Client: The target is the ribonucleoside-diphosphate reductase alpha chain from Bradyrhizobium, possibly a single domain of it.
Target sequence: MTRQRLPNKRLSIAFSFECEGFRYRATASRFADGRLAEIFLDTDKLDTPLQQNAETAAVLVSLLLQHGVDVGTIRHSIRGPIAIAIDLAEAP
The binder is a nanobody, and this is the first template: QVQLAETGGGLVQPGGARTLSCAASESIARLPLMGWYRQAPGKPRELVAEITSRGLTFYGDSLKGRFTISRDNAANTVNLQMNNLAPEDTALYYCNAYRAEDYNYKQYWGQGTQVTVSS

The predicted pose of the binder on its target:
């Protein structure tokens, strides 16, 4: 399966949320057909393991999405703030 | 701002069943993510179950199959049906919810309800 790259004109939303006492910021971008394509996840604690874990999780999820893995499959395999970010990004 | 009230806790014998309810002070239809967490003495708080406003459910690794989360829009509650309870399920069970506030989702917690499974 070939990696599907983001369109030249990005369709993205940004939001923040609190999880386990820490504040996260997420940016979710979609393909033209509306499927989730990429997610960024950051904290306001840039030099911490929490920030590194958030960044790594977001990169791995984004790569899976861009290689065509269904977001539902991904969601059921993961926990933590990245899972919350996906749930909130996918909420109506 | 959102108040969450848990009910249904108490003492139960091993193998028993119990339903916890979480009532919200505003419509649960507008709370995109609600769930149940638990914390046993000396242990970290852990996810039990989550349910989205669309009805999609997620469970903690070892709890799926014995526990079922559901939304009751008529009663405005999120419920946790717990079956085949064991002493290791003894914990303080908390309801939580996320609420949209502009571009920020704020997390709210209930006070918790104790479930004690006798040995």
All structures here are computer models, and every effect on binding is a prediction drawn from them, not a measurement. Counting residues sequentially along each chain, what does the double variant F58V, N104R do? F58 is in CDR2 and N104 in CDR3.

Consultant: It is predicted to impair binding severely, so the template stays unchanged. In the template, F58 packs against the target's helix residues R75 and H76, while N104 hydrogen-bonds to the target's S16. With both mutations, the model finds no dependable placement. Valine is smaller than phenylalanine and has no ring, which may weaken the first contact, but the two changes can't be separated.

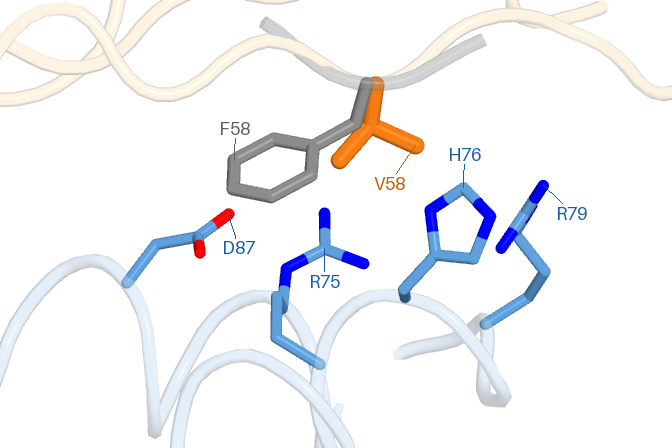
F58V beside the target's R75, H76, R79 and D87, with the old side chain in gray, the new one in orange and the target's residues in blue. These views use one predicted model apiece and draw its polar contacts as dashes; the text counts only contacts that most of the models share.

Client: And P32I, a single mutation in CDR1?

Consultant: The calculation strongly disfavors it, and P32 is kept. That proline rests on the target's L88 and A91. Isoleucine is greasy too, yet the modelled complex loses its defined arrangement. Since polarity hardly changes, the likelier problem is isoleucine's greater bulk.

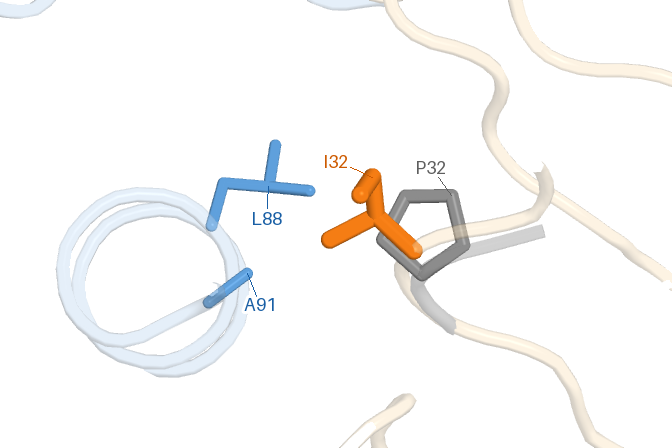
P32I, with the target's L88 and A91.

Client: Next is a triple variant: Y59R in CDR2, with Y98I and Y105F in CDR3.

Consultant: Predicted affinity decreases sharply, and the template is retained. Y59 has no steady target contact. The side chain of Y98 hydrogen-bonds to the backbone of the target's E18 and packs on I84 and L88. Y105 packs on the target's F15 and L88, and its backbone pairs with that of S16. None of this is reliably recovered in the variant. Isoleucine can't make the hydrogen bond of Y98, a plausible contributor, though the three mutations are not isolated.

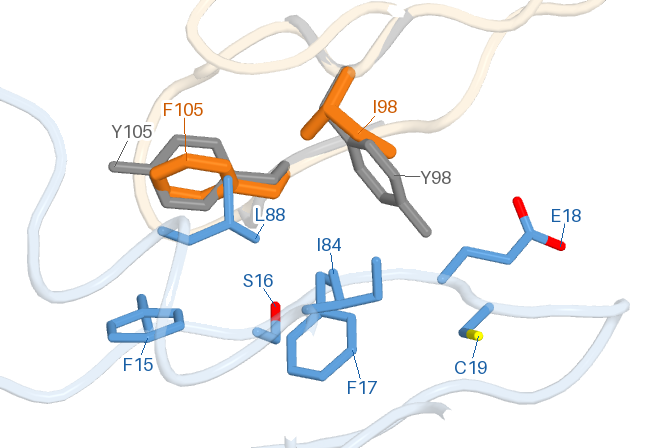
Y98I and Y105F laid onto the earlier design's pose, near the target's F15, S16, F17, E18, C19, I84 and L88.

Client: What about F58Y in CDR2 together with Y103F in CDR3?

Consultant: This pair is predicted to improve binding, and it becomes the template. Y58 keeps the packing on the target's R75 and H76. F103 keeps its backbone-to-backbone hydrogen bond with S16 and adds packing on the target's I13. That extra greasy contact may help, but the model doesn't show which mutation earns the gain.

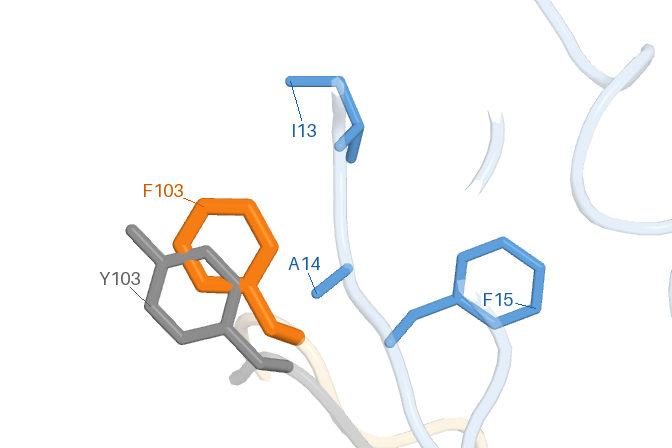
Y103F, with the target's I13, A14 and F15.

Client: On that template, what does N104T do in CDR3?

Consultant: The calculation sees essentially no change, so N104 stays. Asparagine hydrogen-bonds to the target's S16 and R23, whereas threonine only grazes them. Y105 also stops packing on the target's F17. Those losses would suggest a weaker variant, and the contacts don't explain why the prediction holds level.

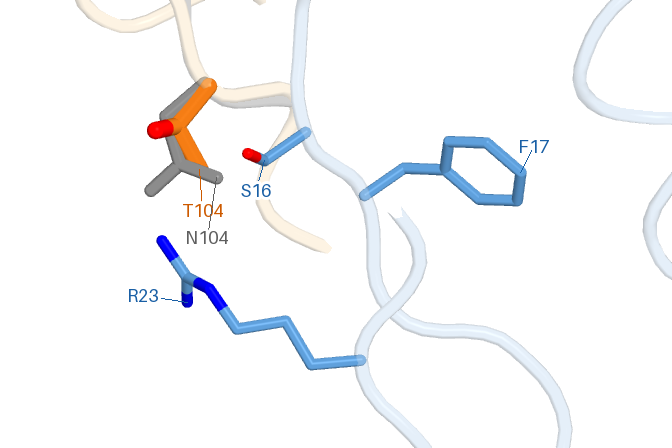
N104T, with the target's S16, F17 and R23.

Client: Consider L33K in CDR1 with R54H in CDR2.

Consultant: The modelled interface deteriorates badly, and neither mutation is taken up. L33 packs on the target's I84 and D87, and the R54 side chain hydrogen-bonds to the backbone of E90. The variant has no trustworthy pose. A charged lysine is probably a poor partner for greasy I84, even with acidic D87 nearby, but the share due to R54H is unknown.

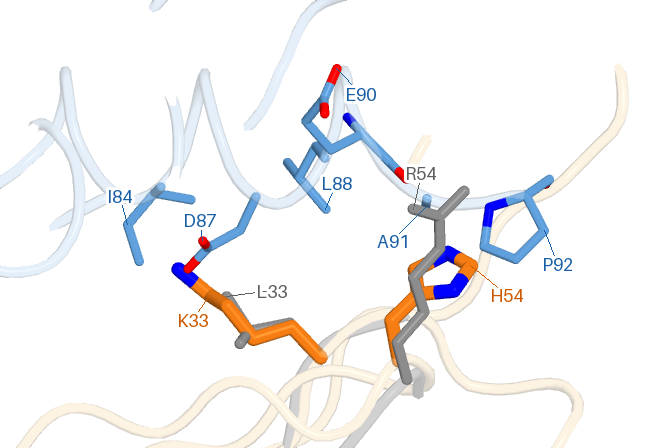
L33K and R54H laid onto the earlier design's pose, near the target's I84, D87, L88, E90, A91 and P92.

Client: Now T52E and Y58H in CDR2, plus Y98F in CDR3.

Consultant: This variant is heavily disfavored by the calculation; the template stands. T52 packs on the target's D87, Y58 on R75 and H76, and Y98 on I84 and L88 while bonding to the E18 backbone. The model can't place the variant with confidence. Glutamate would bring a negative charge towards acidic D87, a likely penalty, though the other two mutations may matter as much.

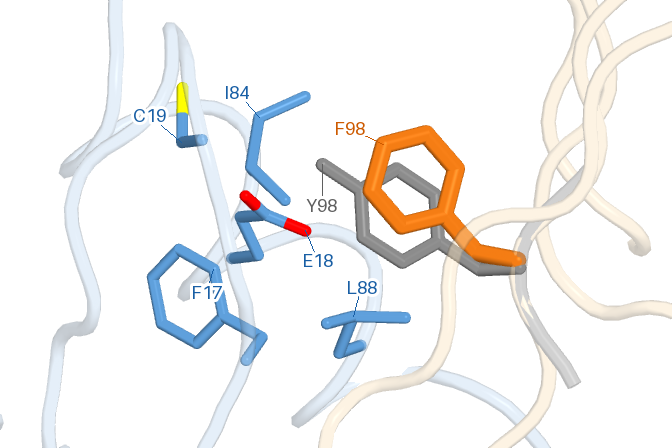
Y98F laid onto the earlier design's pose, with the target's F17, E18, C19, I84 and L88.

Client: L33F in CDR1, with T52I and S53K in CDR2?

Consultant: Binding is predicted to suffer greatly, and the template is unchanged. L33 packs on the target's I84 and D87, T52 also touches D87, and S53 makes only slight contact with P92. No dependable pose survives. Phenylalanine and isoleucine are both greasy but larger than the residues they replace, so crowding is a possible cause. The blame can't be divided among the three.

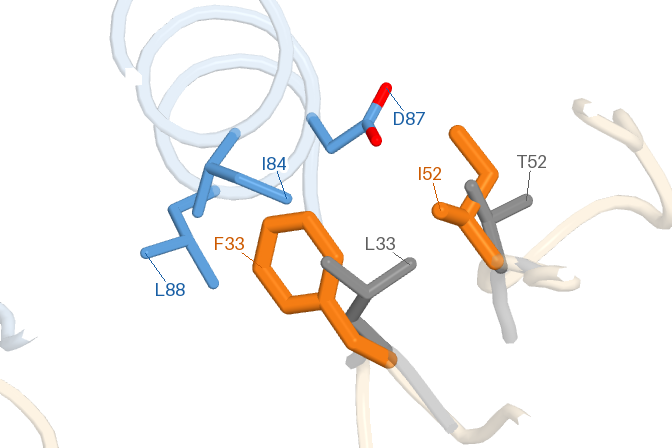
L33F and T52I laid onto the earlier design's pose, near the target's I84, D87 and L88.

Client: Then L56N, alone, in CDR2.

Consultant: Predicted affinity increases, and N56 enters the template. Neither leucine nor asparagine has a steady contact with the target, so the contacts don't account for the gain. Perhaps a polar side chain simply suits a position away from the target better than a greasy one.

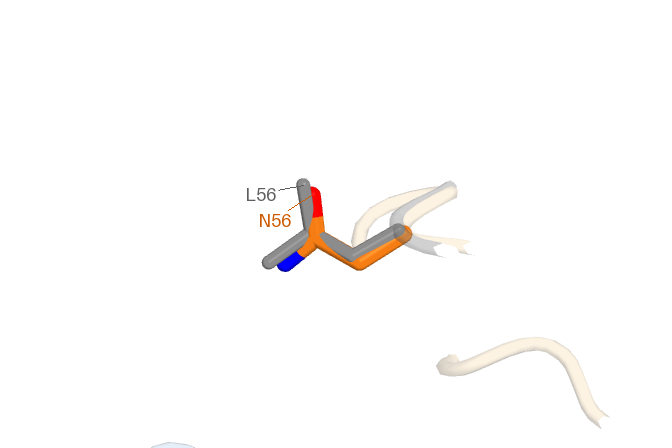
L56N, with no target residue close enough to be drawn.

Client: F103S, in CDR3?

Consultant: The prediction barely moves, so F103 remains. In the current template, the steady contact at this position is the backbone-to-backbone hydrogen bond with the target's S16, and serine preserves it. That bond doesn't depend on the side chain, which probably explains the tolerance.

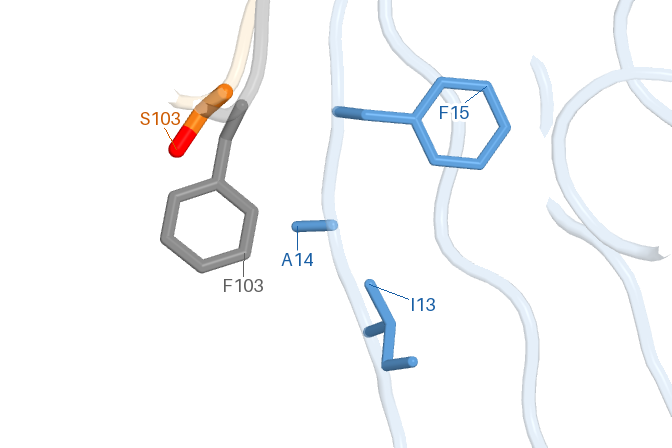
F103S, with the target's I13, A14 and F15.

Client: How about E50S and T57H in CDR2, with Y105D in CDR3?

Consultant: It is predicted to impair binding severely, and all three are dropped. E50 forms a salt bridge with the target's R75, despite sitting close to like-charged D87. T57 makes slight contact with H76, and Y105 packs on F15, F17 and L88. The variant has no reliable pose. Serine can't replace the salt bridge, and aspartate puts a charge among greasy residues; either could be costly, but the model doesn't separate them.

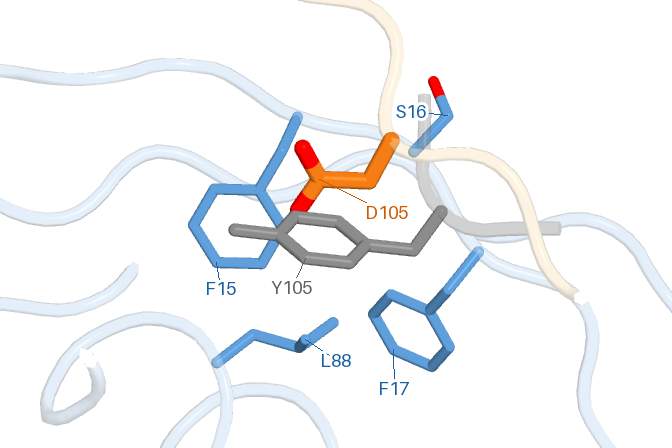
Y105D, with the target's F15, S16, F17 and L88.

Client: P32W in CDR1, T52R in CDR2 and Y105L in CDR3?

Consultant: The calculation disfavors this one by a wide margin, and the template holds. P32 packs on the target's L88, T52 on D87, and Y105 on F15, F17 and L88. The complex can't be modelled with confidence. Arginine's charge is opposite to that of D87, yet that doesn't rescue the variant. All three replacements change size or shape considerably, and which one does the harm is unresolved.

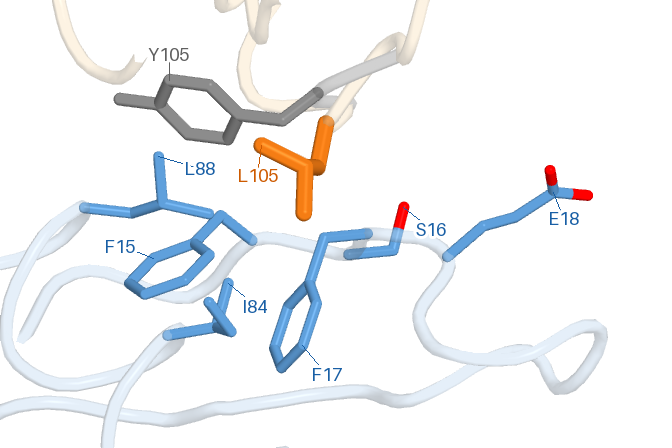
Y105L laid onto the earlier design's pose, with the target's F15, S16, F17, E18, I84 and L88.

Client: R54Y in CDR2 with Y98F in CDR3?

Consultant: Predicted affinity drops steeply, so both original residues stay. Here the pose does hold, which makes the comparison informative. R54 loses its side-chain hydrogen bond to the backbone of the target's E90 and its packing on P92; Y54 packs on E90 and A91 instead. F98 still packs on I84 and L88 but loses the bond to the E18 backbone. The loss of two polar contacts is a reasonable explanation, with neither singled out.

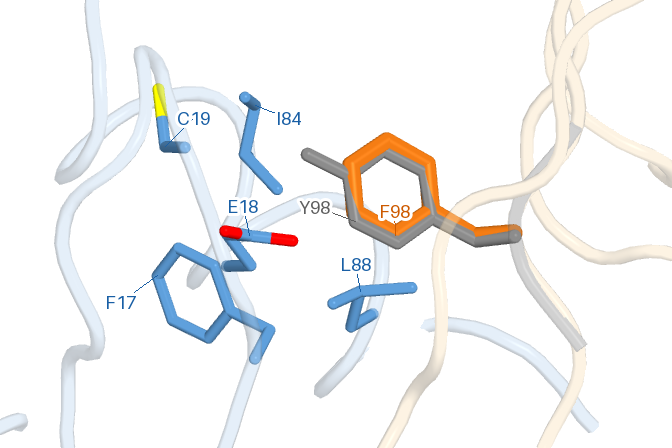
Y98F, with the target's F17, E18, C19, I84 and L88.

Client: P32M in CDR1, with Y98M and N104E in CDR3?

Consultant: The modelled interface deteriorates drastically, and the template is kept. P32 packs on the target's L88, Y98 holds the E18 backbone and packs on I84 and L88, and N104 hydrogen-bonds to S16. The variant settles into no convincing pose. Methionine is greasy but lacks tyrosine's ring and hydroxyl, a probable handicap at 98, although the other mutations may contribute.

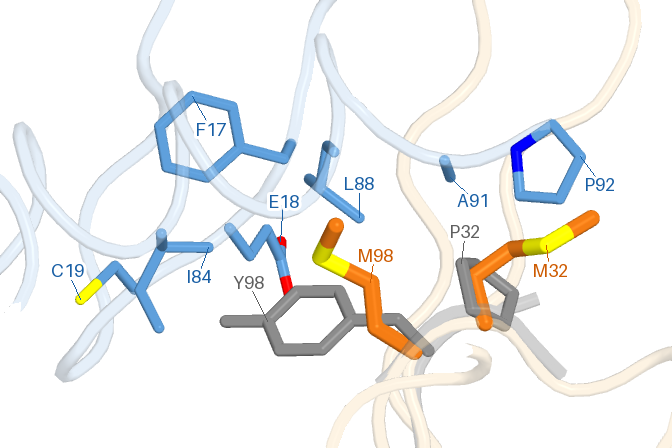
P32M and Y98M laid onto the earlier design's pose, near the target's F17, E18, C19, I84, L88, A91 and P92.

Client: And N104T again, now that the template carries N56?

Consultant: It is again predicted to be neutral, and N104 stays. This time threonine keeps the hydrogen bond to the target's S16. The Y59 backbone gains a hydrogen bond to R79, while Y105 loses its packing on F17. Gain and loss may roughly cancel.

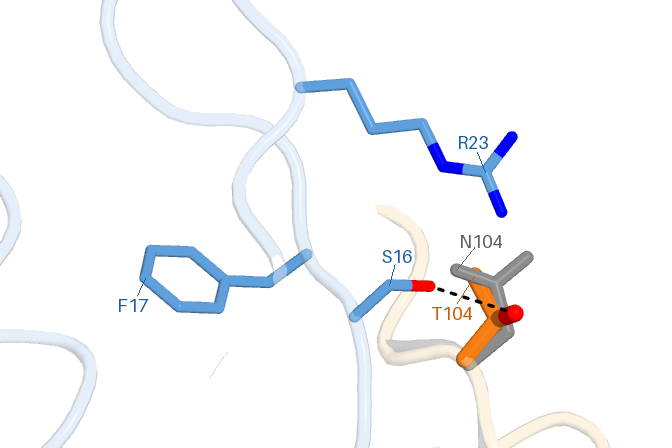
N104T in the N56 template, with the target's S16, F17 and R23.

Client: What if A100R, F103S and N104T, all in CDR3, are combined?

Consultant: The combination is favored by the calculation and becomes the template. S103 keeps the backbone bond to the target's S16, and T104 keeps its hydrogen bond there, while Y105 loses F17. On the previous template, F103S and N104T were each neutral alone. That points towards A100R or a joint effect, but A100R is not tested alone, and R100 has no steady target contact to explain the gain.

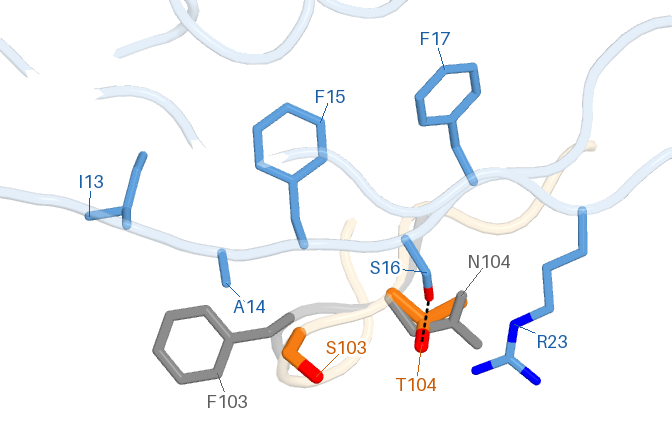
F103S and N104T, with the target's I13, A14, F15, S16, F17 and R23.

Client: E50W, on its own, in CDR2?

Consultant: It is predicted to impair binding, clearly though less drastically than many variants here, so E50 remains. The salt bridge with the target's R75 disappears. W50 packs on R75 and I84 and hydrogen-bonds to D87; L33 gains contact with L88, while Y98 loses it. The new contacts apparently don't repay the lost charge pairing.

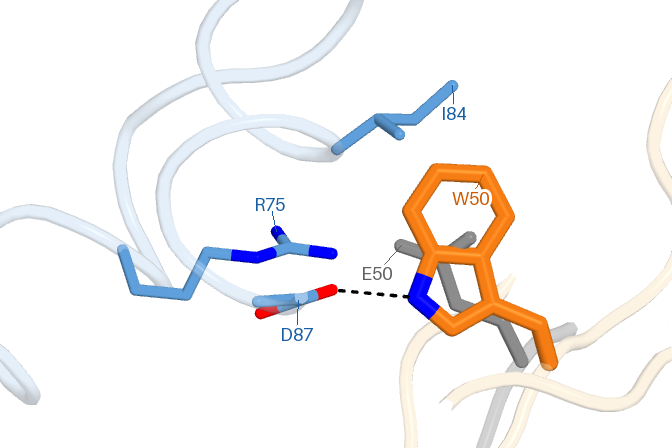
E50W, with the target's R75, I84 and D87.

Client: Y98D, T104S and Y105V, all in CDR3?

Consultant: Binding is predicted to worsen greatly, and the template is untouched. Y98 and Y105 both pack on the target's L88, with Y98 also reaching I84 and the E18 backbone, and Y105 reaching F15. T104 bonds to S16. No dependable pose remains. An aspartate facing greasy I84 and L88 is a likely liability, and valine offers less surface than tyrosine, but the effects are not separated.

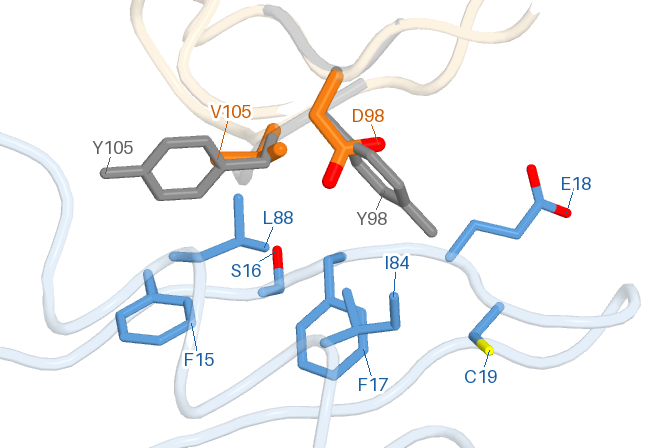
Y98D and Y105V laid onto the earlier design's pose, near the target's F15, S16, F17, E18, C19, I84 and L88.

Client: Which design comes out best overall?

Consultant: The variant that brought in A100R, F103S and N104T. Relative to the start it carries L56N, F58Y, A100R, Y103S and N104T, and its predicted affinity is far higher.
Best design: QVQLAETGGGLVQPGGARTLSCAASESIARLPLMGWYRQAPGKPRELVAEITSRGNTYYGDSLKGRFTISRDNAANTVNLQMNNLAPEDTALYYCNAYRREDSTYKQYWGQGTQVTVSS

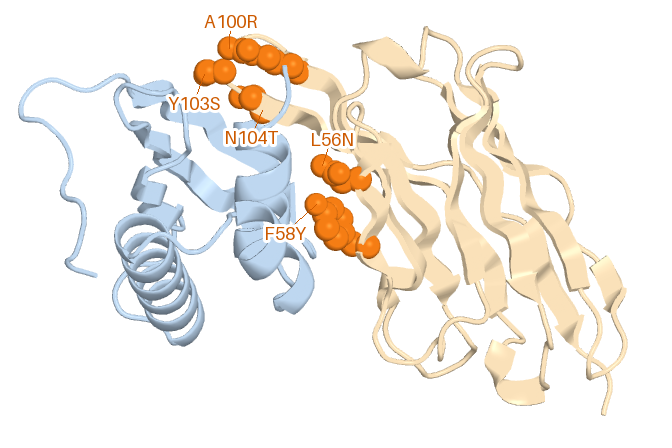
The whole final complex, with the target in pale blue, the binder in pale orange and the side chains that differ from the start as orange spheres.

Client: So what does this target want from a binder?

Consultant: The predictions favor keeping tyrosine at 98 and 105. Both pack on the target's greasy L88, and Y98 also bonds to the E18 backbone. Every replacement tried at either position falls in a strongly disfavored variant, though always alongside other mutations.

In CDR1, they favor compact P32 against L88; isoleucine fails there even alone, and bulkier tryptophan and methionine fail in combinations. L33 suits I84 and D87, with lysine and phenylalanine both appearing in failed combinations.

In CDR2, an acid at 50 pairs with the target's R75, and losing it is costly even when tryptophan adds contacts. Small T52 beside D87 and R54 at the E90 backbone look worth keeping, though their replacements were never tested alone. An aromatic ring at 58 suits R75 and H76: phenylalanine and tyrosine both work, while valine and histidine appear only in failed combinations. D61, in the framework, has a salt bridge with the target's R79 and was never varied.

Position 103 mainly contributes its backbone, so its side chain looks flexible. At 104, asparagine and threonine score alike, while charged residues appear only in failed combinations. Asparagine at 56 helps without touching the target, and arginine at 100 may do the same. What to avoid, on these predictions, is extra bulk at 32, charge placed against the greasy patch, and giving up the E50 salt bridge for more packing.